Mutations in a nanobody designed against a HigA family antitoxin

The target was a bacterial addiction module antidote protein of the HigA family, the antitoxin partner of a toxin–antitoxin pair. The site comprised helices bearing hydrophobic and acidic side chains, together with neighbouring loops, one rich in proline and basic residues. All structures and binding effects described here were computed, and none was measured.

Target sequence: MRLKSPTTTNNVSRKLPKNRPPTHPGEMLLEEFIKPLNITQTKLAQKLGVSYPRLNEIIKGRRSVTPDTALRLSYVLGMSADFWLGLQQDWDLWHAMNGPKAIEIQKLQPLSIVRENLA

Starting nanobody sequence: EVQLLESGGGEVQPGGSLRLSCAASGFTLGYFPMSWYRQAPGKQREWVSTIEYDGKTKYAESVKGRFTISRDNAKNTLYLQMSSLRAEDTAVYYCAKILSAALLLGLPNPEPNYWGQGTLVTVKP

Modelled complex:
Amino acid sequence: MRLKSPTTTNNVSRKLPKNRPPTHPGEMLLEEFIKPLNITQTKLAQKLGVSYPRLNEIIKGRRSVTPDTALRLSYVLGMSADFWLGLQQDWDLWHAMNGPKAIEIQKLQPLSIVRENLA
Amino acid sequence: EVQLLESGGGEVQPGGSLRLSCAASGFTLGYFPMSWYRQAPGKQREWVSTIEYDGKTKYAESVKGRFTISRDNAKNTLYLQMSSLRAEDTAVYYCAKILSAALLLGLPNPEPNYWGQGTLVTVKP
Repeated sequence: MRLKSPTTTNNVSRKLPKNRPPTHPGEMLLEEFIKPLNITQTKLAQKLGVSYPRLNEIIKGRRSVTPDTALRLSYVLGMSADFWLGLQQDWDLWHAMNGPKAIEIQKLQPLSIVRENLA
Repeated sequence: EVQLLESGGGEVQPGGSLRLSCAASGFTLGYFPMSWYRQAPGKQREWVSTIEYDGKTKYAESVKGRFTISRDNAKNTLYLQMSSLRAEDTAVYYCAKILSAALLLGLPNPEPNYWGQGTLVTVKP
């Protein structure tokens, strides 16, 4: 039985900004939580049960948010794990779309049956 | 640098409609709670509506059923669709970004950390 609406018109959209990269999870952590809550990166790493370098590299944008990290963030800071993973996904997609292989990827063709069904 | 730029204000007859826009720059609008506030002449600024990071919406009782908050993440823009406008809706309307940590503190009206310049809506008597 289908009871759930598929709608969420403003559903968690994967429409990416065109003129700038989206907010990186590290920037979100630093600017929206660490600084306003007046905690240190060392203290947060301790609360998360991760090493300081692991957290610091995420904040600097050098390490990805994994499902493990996203779950830890959700328990310690709130927001869902899906929120934290979504930030990483959007960042990675934006960079792939604007990266060195973007032109190669854009040249790919749909399978013939799929192309016929697109408009 | 975070900036919020409202537009779409103007004069309208009672019962009319307007759509306000707020163009955001310096951050990804869809990741943050975003709000509209308004300030009528001689009154304090009051909360109108909020859209949460997950898309849930909330409205002040005085505007429920008449106003709709929405966003377009590809354009990094927040909207307020106003319908059935009344003279009491006359105000300067402000777009505001809400600090994500403030919502975790459970405040009923968390103070925004960034404001736009405002756009005037006048509903003729």

Residues were numbered sequentially along each chain, without an antibody numbering scheme. Each variant was built on the best design so far and compared with it.

The first variant, p.Phe32Leu, changed a CDR1 residue that rested against target Met28 and Glu32. It was predicted to underperform the starting design and was dropped. Leucine kept both contacts, but the nanobody shifted: its Thr28 lost hydrogen bonds to target Thr23, and its Tyr31 left target Pro22. The smaller side chain may have let the loop settle in a position that suited these neighbours less well.

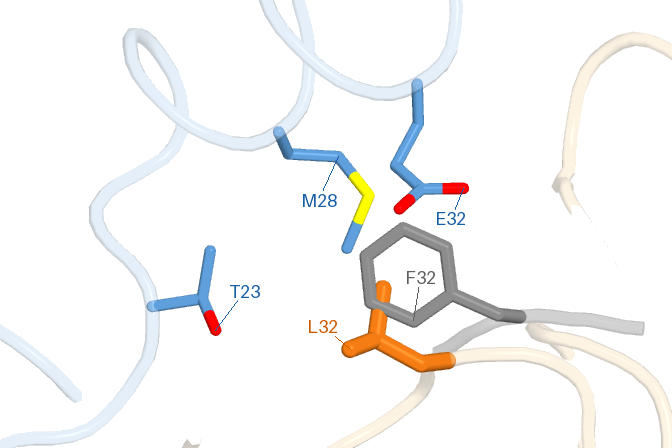
Mutation p.Phe32Leu near target Met28 and Glu32, with the old side chain in gray, the new one in orange and target residues in blue. These views use one predicted model apiece and draw its polar contacts as dashes; the text follows the consensus of the predictions, so the two can differ.

The mutation p.Phe27Gly removed a CDR1 ring that only grazed target Arg20 and Thr23. The prediction was a much worse binder, for which no reliable complex emerged. Such slight contacts did not explain the loss; the ring may have braced CDR1 from within, whereas glycine would leave a cavity and a more flexible backbone.

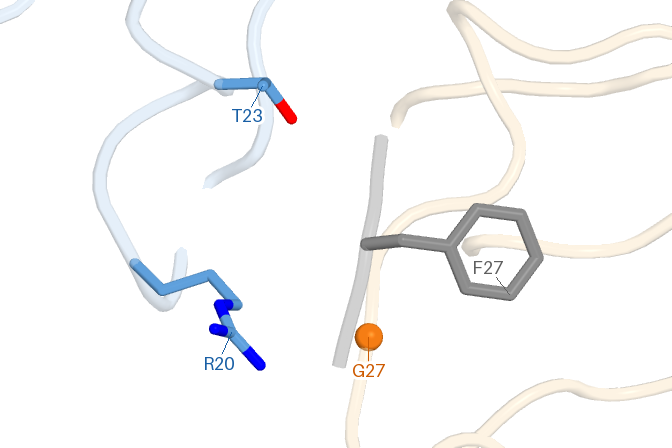
Mutation p.Phe27Gly beside target Arg20 and Thr23.

In p.Tyr31Phe, the original CDR1 tyrosine lay against target Pro22, Thr23, Met28, Leu87 and Asp90 and formed a hydrogen bond with Asp90. In the model, the variant looked like a far worse binder than the best design so far. Its position on the target was uncertain. Since only the hydroxyl had been removed, the bond to the aspartate was probably an important anchor.

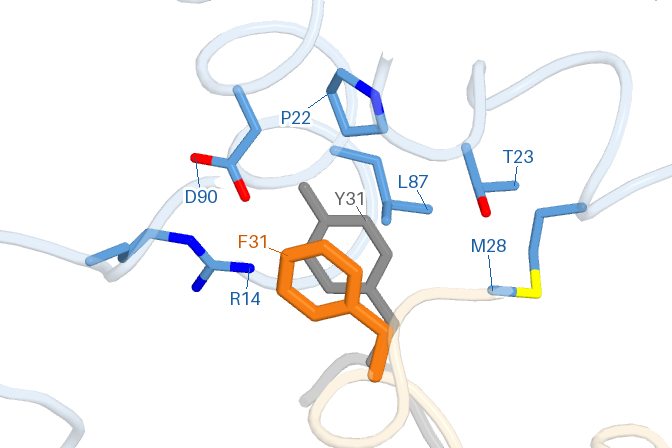
Mutation p.Tyr31Phe among target Pro22, Thr23, Met28, Leu87 and Asp90.

The pair p.Tyr53Ile + p.Leu99Arg altered a CDR2 residue touching target Met79 and Phe83 and a CDR3 residue touching target Glu32 and Pro36. Of the two designs, the better predicted binder was by far the best design so far. The variant could not be placed with confidence. Loss of aromatic packing or the arrival of a charge beside the proline could have been responsible, but the effects were not separated.

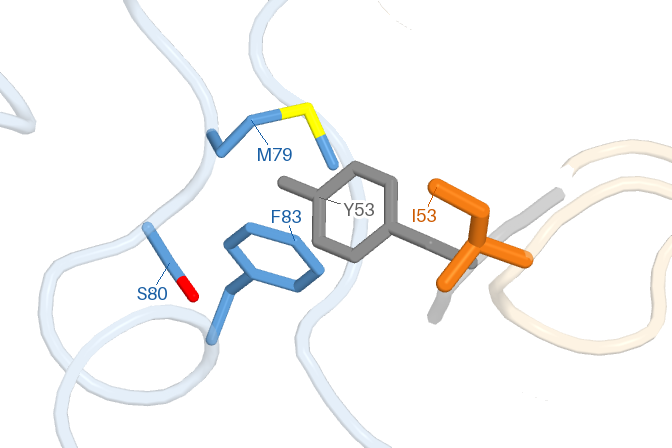
Mutation p.Tyr53Ile near target Met79, Ser80 and Phe83.

With p.Lys97Tyr, a neutral ring replaced the CDR3 lysine that formed a salt bridge with target Glu32. According to the structural model, this greatly decreased binding. No dependable pose was obtained. Tyrosine could not balance the glutamate's charge, and its bulk may also have disturbed the base of the loop.

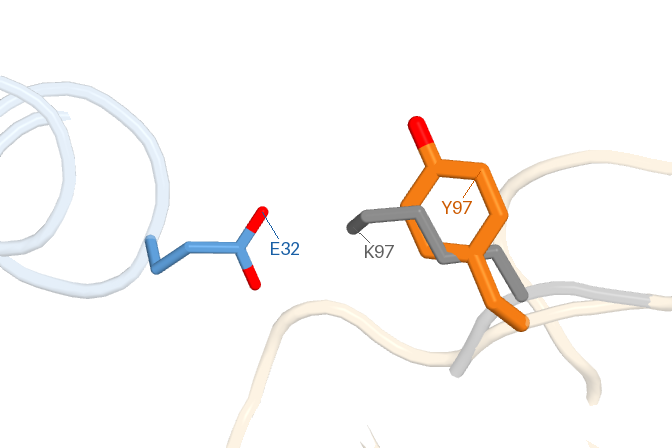
Mutation p.Lys97Tyr, laid onto the earlier design's pose, beside target Glu32.

The variant p.Leu99Tyr + p.Ala101Val enlarged two CDR3 residues. The leucine had touched target Glu32 and Pro36, while the alanine had met target Phe33 and Leu37 and made a main-chain hydrogen bond with Glu32. The predicted effect was reduced binding, and the new contacts remained unresolved. Either larger side chain may have crowded a loop that ran close to the target helix.

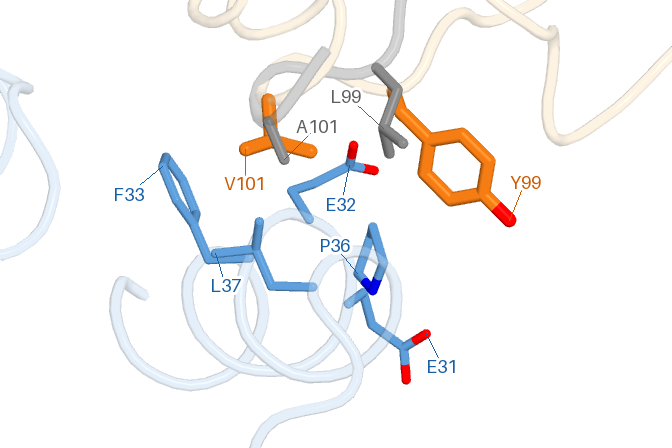
Mutations p.Leu99Tyr + p.Ala101Val near target Glu32, Phe33, Pro36 and Leu37.

The mutation p.Phe32Trp enlarged the CDR1 ring that contacted target Met28 and Glu32. It was computed to fall far short of the best design so far, with no trustworthy bound arrangement. The indole was plausibly too large for the space against this helix.

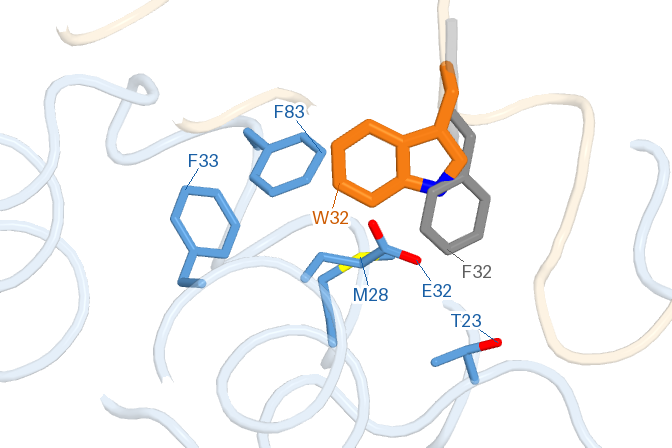
Mutation p.Phe32Trp near target Met28, Glu32, Phe33 and Phe83.

In p.Leu99Asn, an amide of similar size replaced the CDR3 leucine lying on target Glu32 and Pro36. The result was a worse predicted binder whose contacts could not be assigned. The proline ring and the aliphatic part of the glutamate probably suited a nonpolar partner better.

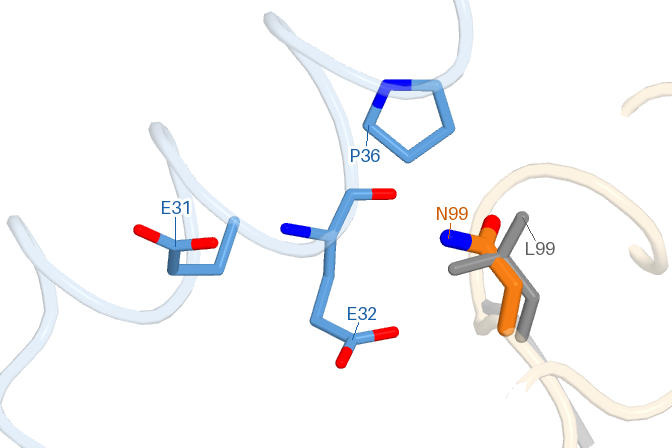
Mutation p.Leu99Asn beside target Glu31, Glu32 and Pro36.

The pair p.Tyr53Phe + p.Ser100Phe changed the CDR2 tyrosine on target Met79 and Phe83 and a CDR3 serine that touched target Glu32 and Phe33, hydrogen bonding to Glu32 through both side chain and backbone. The modelled variant appeared to bind less well than the best design so far, still the starting sequence. Its placement was unreliable. Both mutations removed a hydroxyl, and loss of the serine's bond was one possible cause, although neither mutation was tested alone.

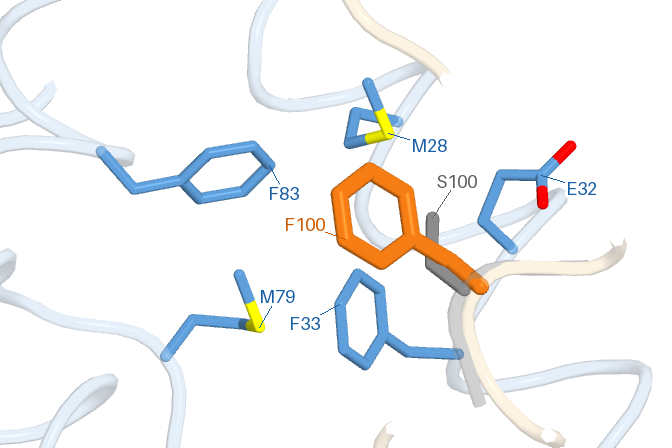
Mutation p.Ser100Phe among target Met28, Glu32, Phe33, Met79 and Phe83.

The mutation p.Gly26Glu added an acidic side chain at a CDR1 position in marginal contact with target Arg20. Neither this variant nor the best design so far emerged as the better predicted binder, and the mutation was not retained. The glutamate likewise only brushed the arginine and formed no salt bridge, suggesting that the position was too peripheral for the opposite charges to help.

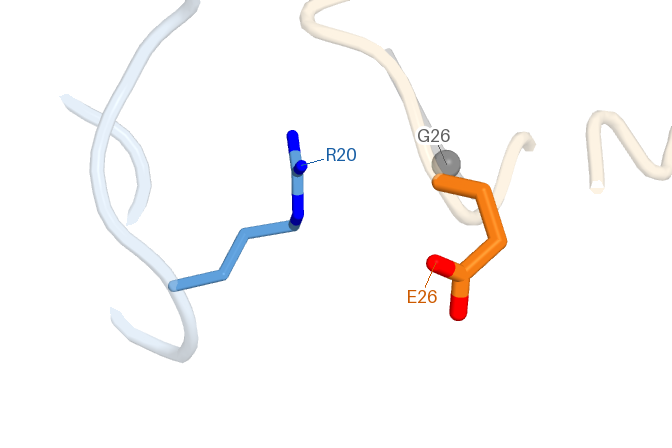
Mutation p.Gly26Glu beside target Arg20.

In p.Thr28Asn + p.Tyr53Trp, the original CDR1 threonine had touched target Pro22 and hydrogen bonded to Thr23, and the CDR2 tyrosine had covered target Met79 and Phe83. The structural model indicated increased binding, and both mutations were carried forward. Nanobody Asn28 lay against target Pro17 and Arg20 and bonded to the backbone of Pro21, while nanobody Trp53 rested on target Phe83. The amide may have suited the loop's exposed backbone, and the indole the hydrophobic patch, but the gain could not be assigned to either alone.

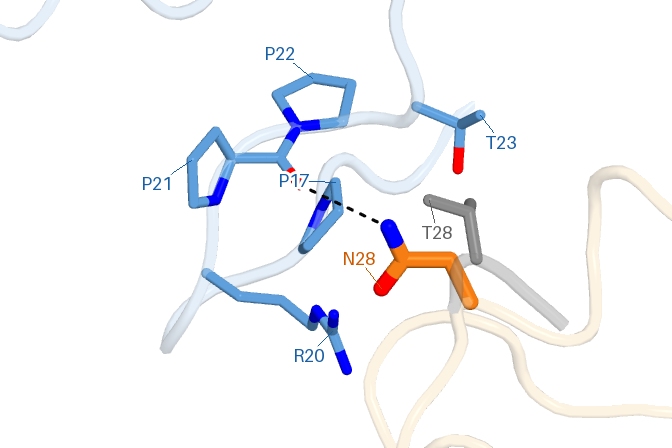
Mutation p.Thr28Asn along target Pro17, Arg20, Pro21, Pro22 and Thr23.

On this new background, p.Tyr31Met replaced the CDR1 tyrosine that contacted target Pro22, Thr23 and Leu87 and still bonded to Asp90. The computed effect was sharply reduced binding, without a well-defined complex. Like phenylalanine, methionine offered hydrophobic bulk but no hydroxyl, which apparently did not suffice here.

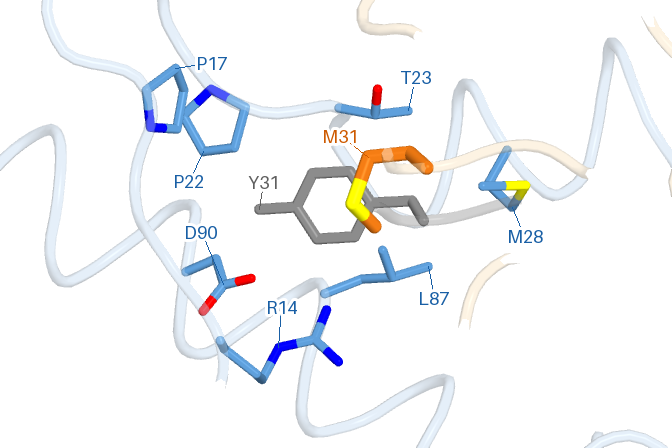
Mutation p.Tyr31Met among target Pro22, Thr23, Leu87 and Asp90.

The mutation p.Tyr31Ser put a small polar residue in place of the same tyrosine, between the target's Pro22–Thr23 loop segment and its Leu87 and Asp90. It was predicted to underperform the best design so far, and tyrosine was kept. Serine formed a hydrogen bond with target Thr23 but lost the ring's packing and the bond to Asp90. This substitute bond may explain why the penalty was milder than with methionine; the position seemed to favor a hydroxyl held at the end of a ring.

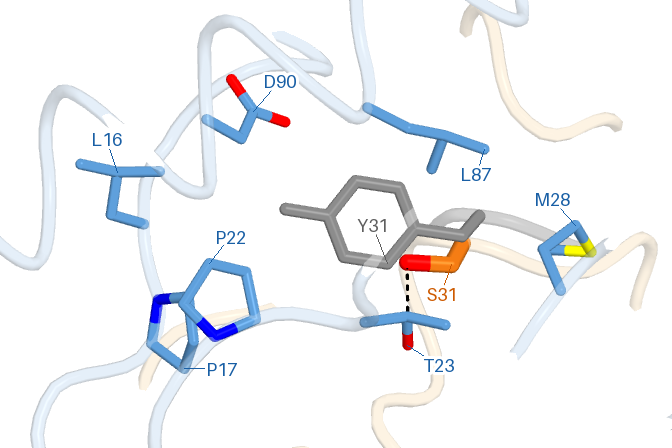
Mutation p.Tyr31Ser near target Pro22, Thr23, Leu87 and Asp90.

With p.Ser100His, an imidazole replaced the hydroxyl of the CDR3 serine that bonded to target Glu32 and touched Phe33. This gave a better predicted binder, which became the best design so far. Histidine gave up the side-chain hydrogen bond, kept the backbone one and contacted target Met28, Glu32, Phe33 and Phe83, although nanobody Ala101 lost contact with target Phe33. The ring's wider reach across the hydrophobic surface probably outweighed these losses. The serine's side-chain bond thus appeared dispensable, making it a less likely sole cause of the earlier result with p.Tyr53Phe + p.Ser100Phe.

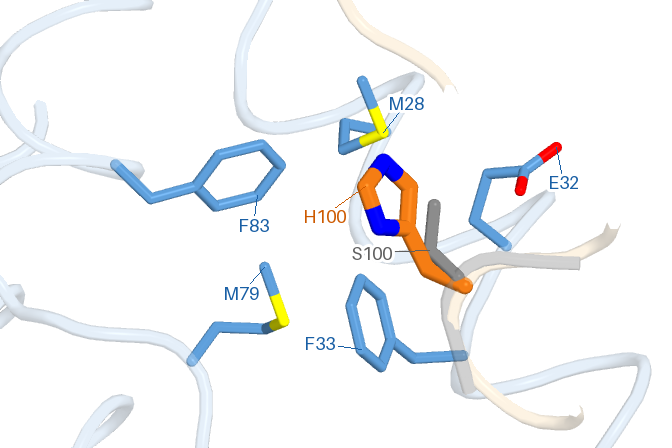
Mutation p.Ser100His among target Met28, Glu32, Phe33, Met79 and Phe83.

Next, p.Phe32Leu was introduced into the nanobody carrying Asn28, Trp53 and His100, in which the phenylalanine still lay on target Met28 and Glu32. In the prediction it looked like a better binder than the best design so far, and it was retained. Leucine kept the same partners, while its neighbours changed theirs. Nanobody Asn28 gained a hydrogen bond to target Thr23, and nanobody Tyr31 left target Pro22 and Thr23, meeting Phe83 and bonding to the backbone of Gly86. Nanobody His100 lost contact with target Met28. The smaller residue may again have let CDR1 resettle, this time adding hydrogen bonds where in the starting design it had cost them.

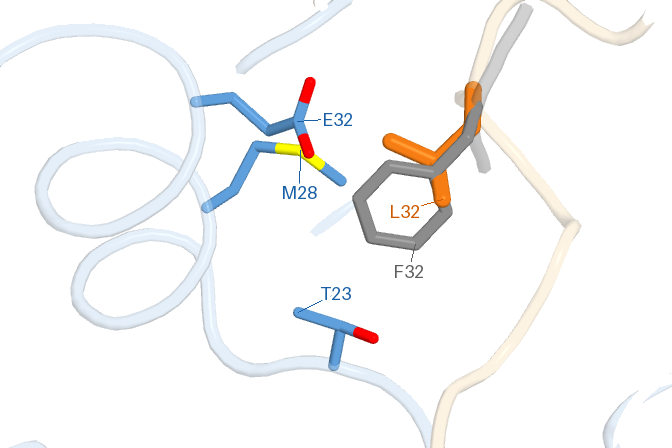
Mutation p.Phe32Leu beside target Thr23, Met28 and Glu32.

The pair p.Leu32Phe + p.Leu99Arg replaced the CDR1 leucine on target Met28 and Glu32 and the CDR3 leucine on target Glu32 and Pro36. Of the two designs, the best design so far was expected to bind much better, and neither mutation was kept. Phenylalanine held the same partners, but nanobody Tyr31 lost its contacts with target Phe83 and Gly86 and returned to Thr23. Arginine scarcely reached target Glu32 and Pro36. Reversal of the preceding gain probably explained part of the loss, and poorer packing by the arginine may have added to it.

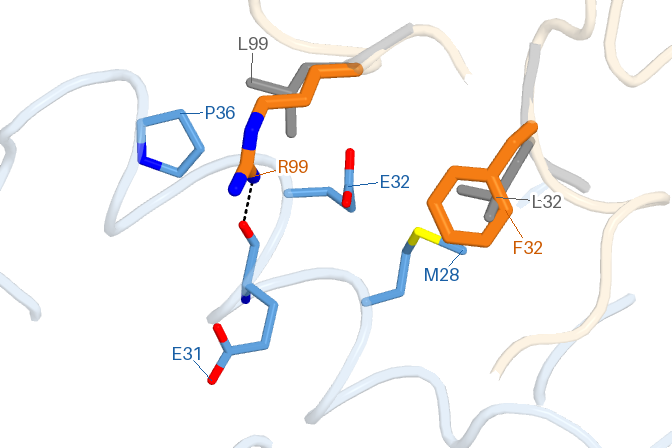
Mutations p.Leu32Phe + p.Leu99Arg near target Met28, Glu31, Glu32 and Pro36.

The best design overall carried p.Thr28Asn + p.Phe32Leu + p.Tyr53Trp + p.Ser100His. It was predicted to bind far better than the starting nanobody, and its interface was modelled with confidence.

Final nanobody sequence: EVQLLESGGGEVQPGGSLRLSCAASGFNLGYLPMSWYRQAPGKQREWVSTIEWDGKTKYAESVKGRFTISRDNAKNTLYLQMSSLRAEDTAVYYCAKILHAALLLGLPNPEPNYWGQGTLVTVKP

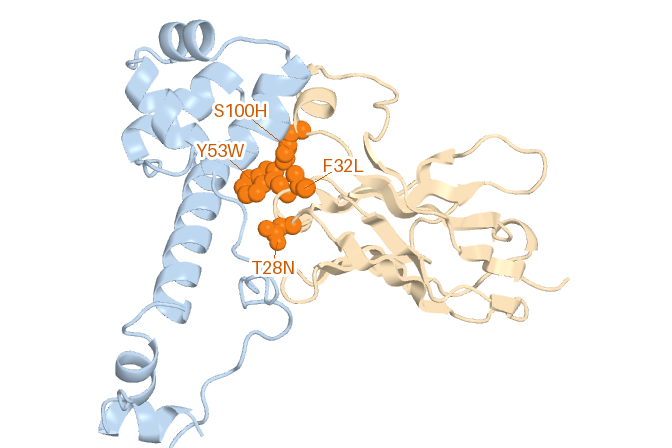
The whole final complex, with the target in pale blue, the nanobody in pale orange and side chains that differ from the start as orange spheres.

Overall, the predictions favored a binder that engaged two acidic target residues and covered the hydrophobic surface around them. The clearest anchors were nanobody Tyr31, with its hydroxyl on target Asp90, and nanobody Lys97, paired with target Glu32. In CDR3 they favored nonpolar Leu99 against target Pro36 and His100 against target Phe33 and Phe83, with the backbones of nanobody His100 and Ala101 bonded to target Glu32. Nanobody Leu104 and Leu105, never varied, covered target Phe33, Leu77 and Leu37. An amide at nanobody position 28 and a large aromatic residue at 53 were favored as a pair, and leucine at 32 only after the other retained mutations were in place. The predictions argued against replacing nanobody Tyr31 or Lys97, stripping the ring from position 27, placing tryptophan at 32 or making 99 polar; arginine or tyrosine at 99 and valine at 101 also fared poorly, but were seen only in combinations.